# Side-chain swaps in a nanobody against a Salinirubellus peptidase S3 domain-containing protein

The nanobody covered a largely helical surface of its target, a peptidase S3 domain-containing protein from Salinirubellus. This surface combined aromatic and aliphatic side chains with exposed glycines and charged residues. All structures and outcomes below came from computer prediction and might not hold in an experiment.

Target sequence: MSSRALVAYERPDGRYDTHEARGELLGSRITTRTPFGGRDRPVEPVPTERGVDRAALAARVAFGRHEALVLVAPDYDTRTFVALPFGVPDAASGTGALVESHGPGDESWLRGWVGGFRGALAEASARGLDAGEASDLLRAEAAGFEREGRTVLRPGGS

Starting nanobody sequence: QVQLVESGGGSVQAGGSLRLSCVASGDIAGIFILGWFRQAPGKEREGVAALHRIIGSTYYADSVKGRFTVSLDNAKNTVYLQMNSLKPEDTALYYCAANQRYSNDVLSPGAYDYWGQGTQVTVSA

Computed backbone of the complex, before any changes:
């Protein structure tokens, strides 16, 4: 399945314009010379929504569709957050968290971690782990990343 | 802090069996993964068997599949390693390990923050 992301470009007033994108590791591809990721333009140049408050960005992520949120500062410094969906078995059936990664190696690791853990929870369903229990384990891991010092964004701010 | 104490090591003839125990104490409610590792003299520590405590999945190194079984008794906070059909190449110091986070790579020493002191297993030809 192709990876999808939401990319948010910060405006001078501190609000964001959101764009649909495809692919992984987009933070290193988005530069002043390649504002939409260069050749093949992985970032759609036409925004899907303009003027979104920073606090509302996490709510714009469609868990199950978007696997990342990328914030682009006016100087094109980027911050990448990997989606951690809480919905089980279907990622789209619930909300989630966005866990900041630091560089392409860390992004790859964190994406693998999310897939591995969600895969393990799917296997546990055969032994009686229900969707609520699985979701609670995912929420606990998001809190664990935050205790380790990562920035974690949540729709609705909790 | 988690403390781990292994026991059950000893000497056996090739083809024999041993059961190792590892008792966990301290901040054990948060333990997510438990693993068994072994180290022969002059060699690097290698993963033998592991389990996700809450999820219940088990994992084995190829060299021990079908011969070793890892299990957990939550009531006693004890993880076991049943070792059957032992071979001289299983001779090593066996370590119990634990971590309080999920990890994909449960047979890697790097996945574990807490370690026991080890228990010796010696298998004679």
């Amino acid at each position: 399945m192709s990876s999808r992301a939401l990319v948010a470009y910060e405006r001078p007033d501190g609000r964001y314009d959101t764009h649909e994108a495809r692919g992984e590791l987009l933070g290193s591809r988005i530069t002043t010379r390649t504002p939409f990721g260069g050749r093949d333009r992985p970032v759609e140049p036409v925004p899907t929504e303009r003027g979104v408050d920073r606090a509302a960005l996490a709510a714009r992520v469609a868990f199950g569709r978007h696997e990342a949120l990328v914030l682009v500062a006016p100087d094109y410094d980027t911050r990448t957050f990997v989606a951690l969906p809480f919905g089980v078995p279907d990622a789209a059936s619930g909300t989630g968290a966005l866990v900041e990664s630091h560089g392409p190696g860390d992004e790859s690791w964190l994406r693998g971690w999310v897939g591995g853990f969600r895969g393990a929870l799917a296997e546990a369903s055969a032994r009686g782990l229900d969707a609520g229990e699985a979701s609670d384990l995912l929420r606990a891991e998001a809190a664990g990343f935050e205790r380790e010092g990562r920035t974690v964004l949540r729709p609705g701010g909790s | 802090q988690v403390q781990l104490v292994e026991s059950g090591g000893g000497s056996v003839q090739a083809g024999g069996s041993l059961r190792l125990s590892c008792v966990a104490s301290g901040d054990i409610a948060g333990i997510f993964i438990l693993g068994w590792f072994r180290q022969a003299p002059g060699k690097e520590r290698e993963g033998v068997a592991a389990l996700h405590r809450i999820i219940g999945s088990t994992y084995y190194a190829d060299s021990v599949k079908g011969r070793f079984t890892v299990s957990l008794d939550n009531a006693k906070n004890t993880v076991y390693l049943q070792m059957n059909s032992l071979k001289p190449e299983d001779t090593a110091l066996y370590y119990c390990a634990a971590n309080q986070r999920y990890s994909n790579d449960v047979l890697s020493p790097g996945a574990y923050d807490y370690w026991g002191q080890g228990t010796q297993v010696t298998v004679s030809a």

Residues were numbered sequentially along each chain, without an antibody numbering scheme. In the starting nanobody, Phe32 of CDR1 and Ile54 and Ile55 of CDR2 lay against hydrophobic target residues, while CDR3 contributed Arg101, Tyr102 and Asn104. Each candidate was compared with the parent sequence, the best design at that point.

## Methionine in place of Ile55 and tryptophan in place of Tyr102

These two swaps together were predicted to strengthen binding greatly. In CDR2, Ile55 had packed against the target's Phe117, Ala120 and Leu121, with a backbone hydrogen bond to Arg127. Met55 gave up Phe117 and that bond, kept Ala120 and Leu121, and reached Ala124.

In CDR3, Tyr102 had rested on the target's Trp113, Gly116 and Phe117, hydrogen bonding to the backbone of the latter two. Trp102 lost those bonds and the Gly116 contact but covered Trp113, Phe117 and Ala120. Its backbone kept a hydrogen bond to Trp113 and added one to Glu141. The nanobody's Phe32 also lost contact with Phe117.

A flexible methionine and a broad indole ring may have fitted this hydrophobic patch better, although their contributions could not be separated. Both entered the parent sequence.

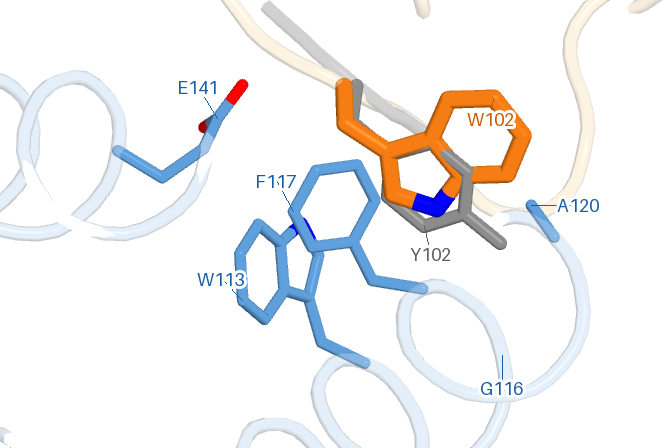
Tryptophan in place of Tyr102 near the target's Trp113, Gly116, Phe117, Ala120 and Glu141, with the old side chain gray, the new one orange and target residues blue. Dashes in these pictures mark polar contacts in a single prediction; the discussion ignores those that don't recur across predictions.

## Serine in place of Arg101

Serine at this CDR3 position was predicted to weaken binding sharply. Arg101 had formed salt bridges with the target's Glu141 and Glu148 while lying across Gly144 and Phe145. The candidate could not be placed reliably on the target, plausibly because a short, neutral side chain supplied neither the pairing nor the packing.

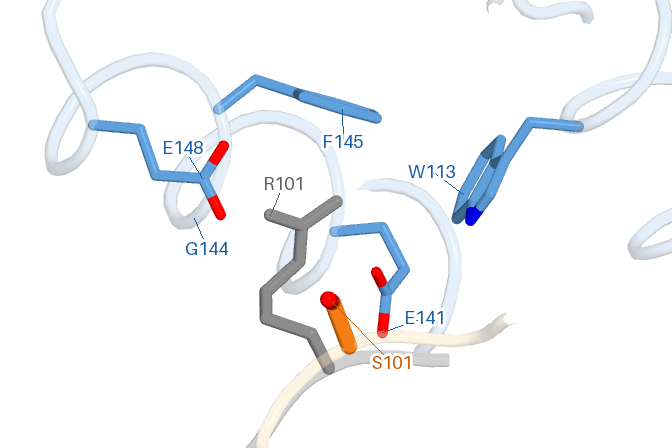
Serine in place of Arg101, with the target's Glu141, Gly144, Phe145 and Glu148.

## Histidine in place of Met55 and leucine in place of Asn104

A large predicted weakening of binding followed this pair of swaps, and no dependable binding geometry emerged. Histidine put a polar ring where Met55 had met the target's Ala120, Leu121 and Ala124. Leucine removed the CDR3 amide that had hydrogen bonded to the backbone of the target's Gly112. Either could have been responsible, and neither was kept.

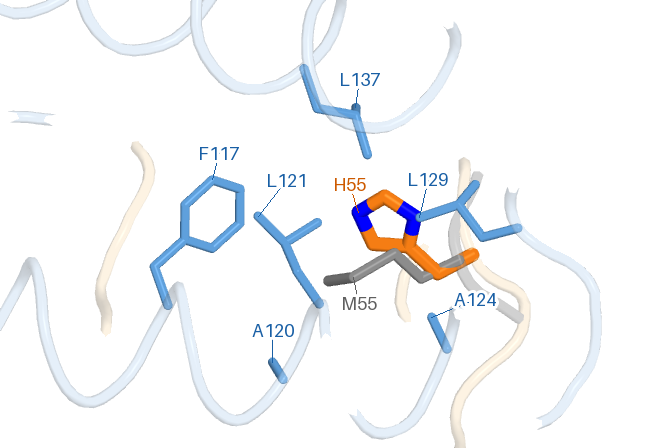
Histidine in place of Met55, overlaid on the parent's pose near the target's Ala120, Leu121 and Ala124.

## Glutamine in place of Arg101

With glutamine, binding was predicted to weaken greatly, and the nanobody's position became uncertain. Glutamine can donate hydrogen bonds, but it is uncharged and shorter than arginine, so it probably could not replace the links to the target's Glu141 and Glu148.

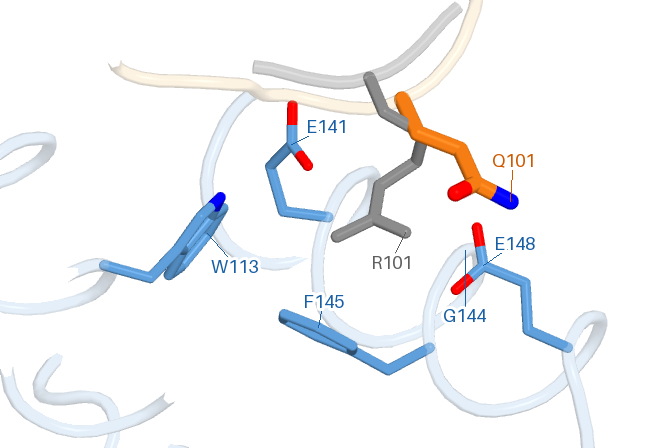
Glutamine in place of Arg101, superimposed on the parent's pose beside the target's Glu141 and Glu148.

## Glycine in place of Asn104

This swap was predicted to weaken binding severely. It removed the side chain that had hydrogen bonded to the target's Gly112 backbone, and no reliable complex was obtained. The amide may have anchored this part of CDR3, and glycine may also have loosened the loop.

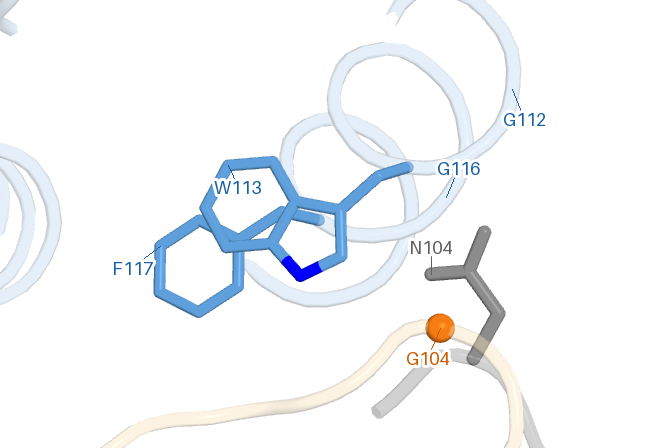
Glycine in place of Asn104, near the target's Gly112, Trp113, Gly116 and Phe117.

## Tyrosine in place of Trp102 and glycine in place of Asn104

The combination was predicted to make binding much weaker, with no settled arrangement of the two proteins. It exchanged the indole covering the target's Trp113, Phe117 and Ala120 for the original smaller ring and removed the bond to Gly112. Because Gly104 alone had already caused a large loss, the cost of tyrosine could not be judged.

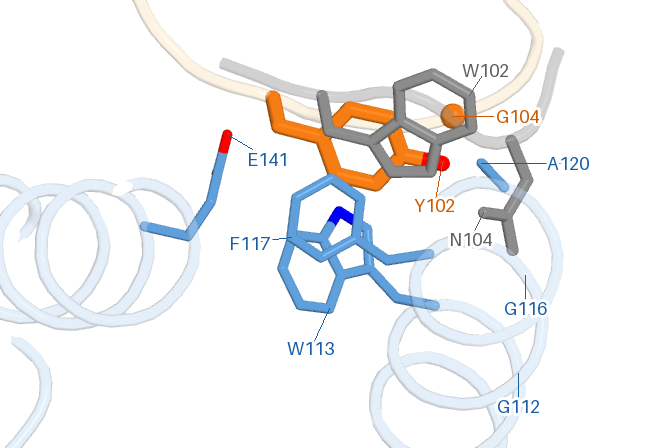
Tyrosine in place of Trp102 and glycine in place of Asn104, laid onto the parent's pose near the target's Gly112, Trp113, Phe117 and Ala120.

## Lysine in place of Arg101

Lysine was predicted to weaken binding greatly, leaving the nanobody without a trustworthy placement. Positive charge alone therefore seemed insufficient. Arginine's flat guanidinium group spreads its hydrogen-bond donors more widely than lysine's amine, which may have let it engage the target's Glu141 and Glu148 at once.

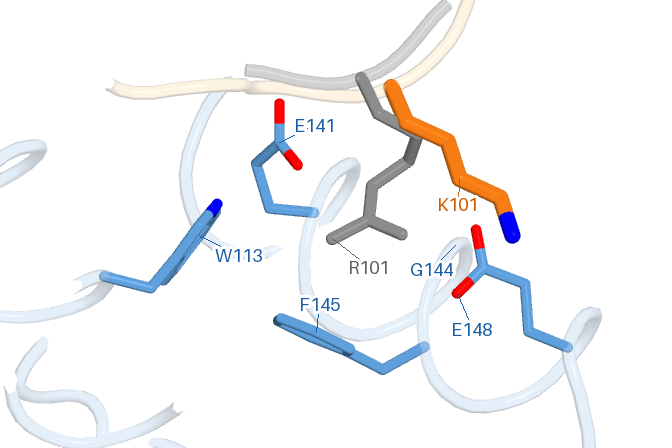
Lysine in place of Arg101, overlaid on the parent's pose with the target's Glu141, Phe145 and Glu148.

## Tyrosine in place of Ser57

For this CDR2 swap, the prediction was much weaker binding. Ser57 had hydrogen bonded to the target's Arg127, whereas the candidate's contacts could not be established. Tyrosine carries its hydroxyl much farther from the backbone, so it may have lost the bond or crowded the neighboring helix.

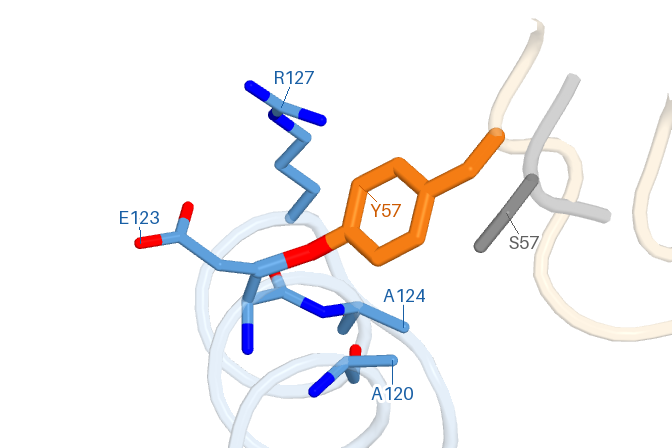
Tyrosine in place of Ser57, near the target's Ala120, Glu123, Ala124 and Arg127.

## Leucine in place of Asn104

On its own, leucine was predicted to weaken binding sharply and gave no credible docked position. It resembles asparagine in size but cannot hydrogen bond through its side chain to the target's Gly112. Together with the glycine result, this suggested a need for the polar amide. It also meant that Leu104 could account for the earlier loss alongside His55, whose own effect remained unknown.

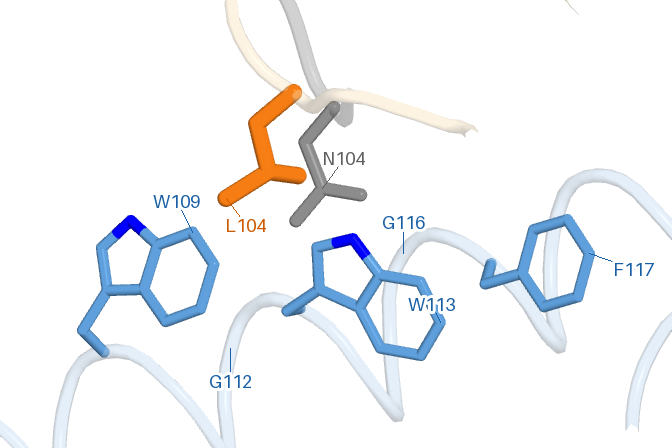
Leucine in place of Asn104, with the target's Trp109, Gly112, Trp113 and Gly116.

## Asparagine in place of Arg101

Binding was predicted to weaken steeply with asparagine, and the complex was poorly defined. This neutral amide is even shorter than glutamine and presumably could not stretch across the target's Gly144 and Phe145 or pair with both glutamates.

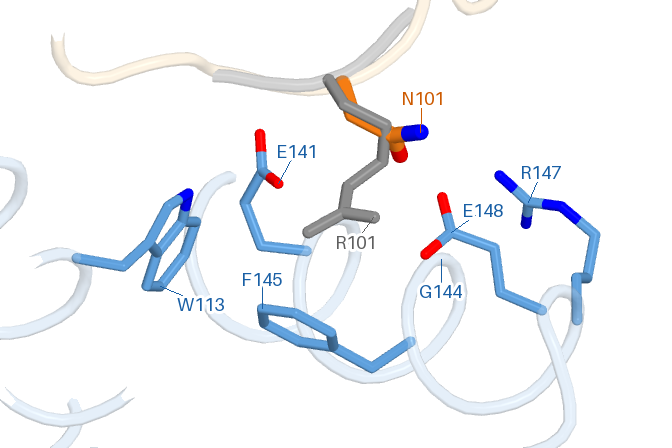
Asparagine in place of Arg101, superimposed on the parent's pose near the target's Glu141, Gly144, Phe145 and Glu148.

## Glutamate in place of Gln100

This CDR3 swap was predicted to strengthen binding. Gln100 had only grazed the target's Glu141. Glu100 kept that marginal contact and also came just within reach of the target's Arg147. Attraction between the new carboxylate and that arginine was a plausible explanation, although no salt bridge was evident in this candidate. Glu100 joined the parent sequence.

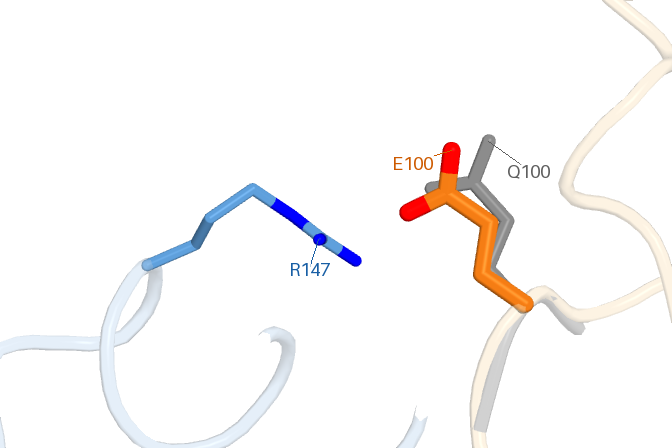
Glutamate in place of Gln100, with the target's Arg147.

## Tyrosine in place of Gly56

Predicted binding was essentially unchanged by this CDR2 swap. Gly56 and Tyr56 each only brushed the target's Arg127, while the nanobody's Asn104 lost some packing against Gly116. The ring appeared to have room but little target surface to cover, and the parent sequence retained glycine.

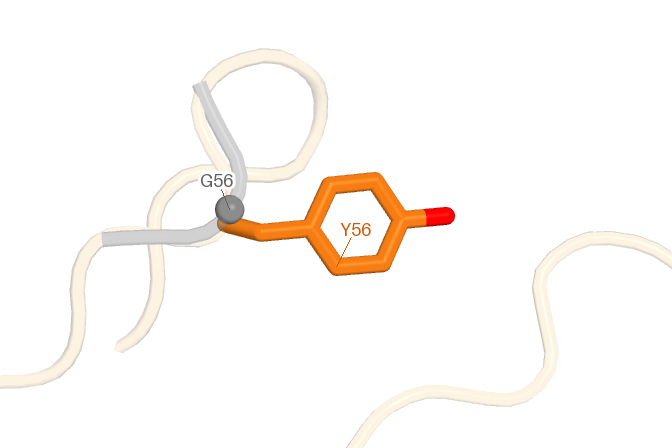
Tyrosine in place of Gly56, with no target residue near enough to be drawn.

## Tyrosine in place of Arg101

The tyrosine candidate was predicted to weaken binding greatly, and its orientation on the target was unresolved. A rigid, neutral ring could not reproduce the salt bridges to the target's Glu141 and Glu148, and it may have fitted poorly over Gly144.

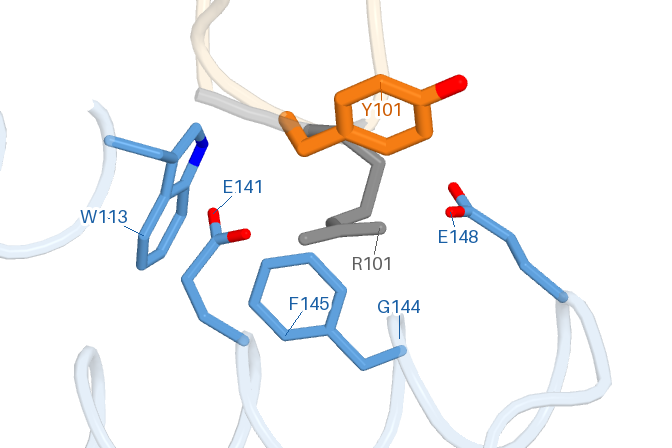
Tyrosine in place of Arg101, laid onto the parent's pose beside the target's Glu141, Gly144, Phe145 and Glu148.

## Leucine in place of Arg101

Leucine was predicted to weaken binding, though less severely than the other replacements at this position. Leu101 packed against the target's Glu141, Gly144 and Glu148 but lacked the salt bridges and the Phe145 contact. Its nonpolar side chain may have stood in for arginine's aliphatic stem, suggesting that packing mattered here alongside charge. Arg101 was retained.

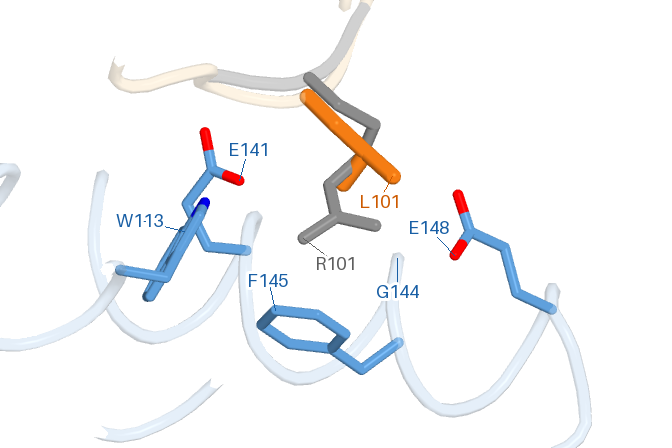
Leucine in place of Arg101, with the target's Glu141, Gly144, Phe145 and Glu148.

## Leucine in place of Phe32 and leucine in place of Met55

Together, these swaps were predicted to weaken binding greatly. In the parent sequence, Phe32 of CDR1 had rested on the target's Leu137 and Ala140, whereas Leu32 made only glancing contact with Leu137 and Glu141. Leu55 preserved methionine's packing on Ala120, Leu121 and Ala124, and added Leu137 and a backbone hydrogen bond to Arg127.

Elsewhere, the nanobody's Trp102 gained contact with the target's Gly116, but His52 lost Leu137 and Arg101 lost Phe145. These mixed shifts did not clearly explain so large a loss, and neither swap could be singled out. Both were discarded.

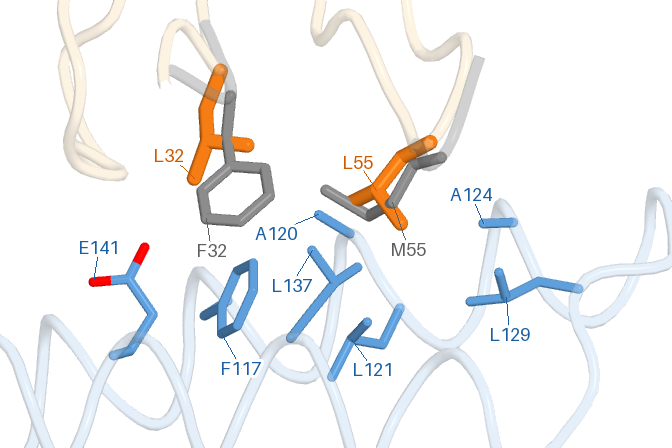
Leucine in place of both Phe32 and Met55, near the target's Ala120, Leu121, Ala124, Leu137 and Glu141.

## Serine in place of Phe32

Stronger binding was predicted for this swap. Ser32 gave up phenylalanine's packing on the target's Leu137 and Ala140 and only skimmed Glu141. The contacts did not explain the gain, though a small polar residue might have let the neighboring loops settle more favorably. The result also suggested that losing the ring had not, by itself, caused the loss with the two leucines. Ser32 was carried forward.

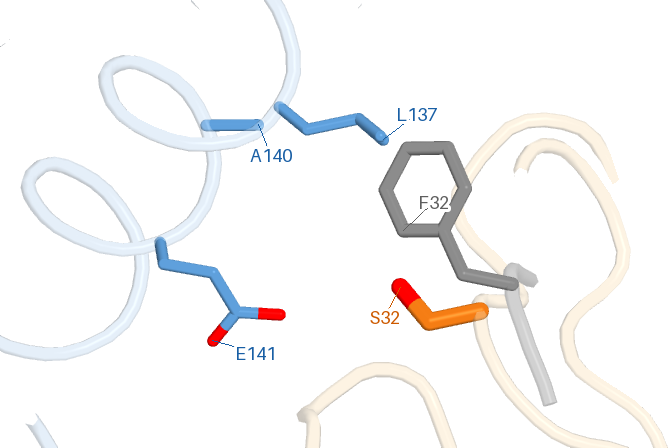
Serine in place of Phe32, with the target's Leu137, Ala140 and Glu141.

## The final design and the target's preferences

The best design combined Ser32, Met55, Glu100 and Trp102 and was predicted to bind much more strongly than the starting nanobody. Its interface was modelled with confidence and included a salt bridge between Glu100 and the target's Arg147.

Final nanobody sequence: QVQLVESGGGSVQAGGSLRLSCVASGDIAGISILGWFRQAPGKEREGVAALHRIMGSTYYADSVKGRFTVSLDNAKNTVYLQMNSLKPEDTALYYCAANERWSNDVLSPGAYDYWGQGTQVTVSA

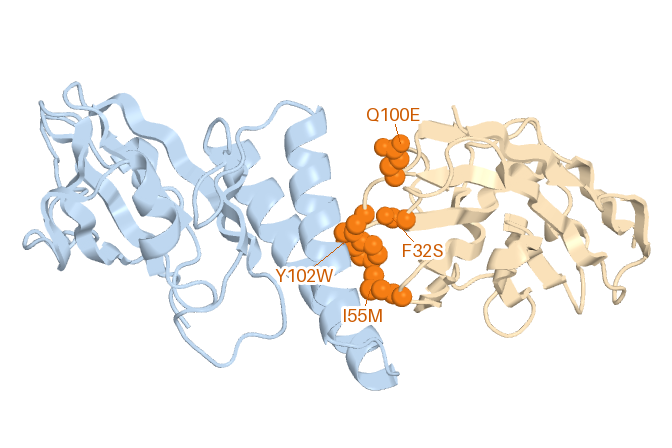
The whole final complex, with the target pale blue, the nanobody pale orange and the side chains that differ from the start as orange spheres.

The predictions favored an interface carried by CDR3 and supported by CDR2. Nanobody position 101 called for arginine, bridging the target's Glu141 and Glu148 while packing on Gly144 and Phe145. An acidic residue at 100 complemented the target's Arg147. On the hydrophobic patch, tryptophan at 102 covered Trp113, Phe117 and Ala120, and methionine at 55 covered Ala120, Leu121 and Ala124, although these two swaps were favored only as a pair. The nanobody's His52 and Ile54 lay against Leu137 and were never varied.

Compact polar side chains were preferred at three other nanobody positions: asparagine at 104 for the target's Gly112 backbone, serine at 57 for its Arg127, and serine at 32, which needed little contact. Bulk at 56 brought no benefit. The predictions argued against replacing Arg101, even with lysine, removing the amide at 104, placing a large ring at 57, or combining leucines at 32 and 55.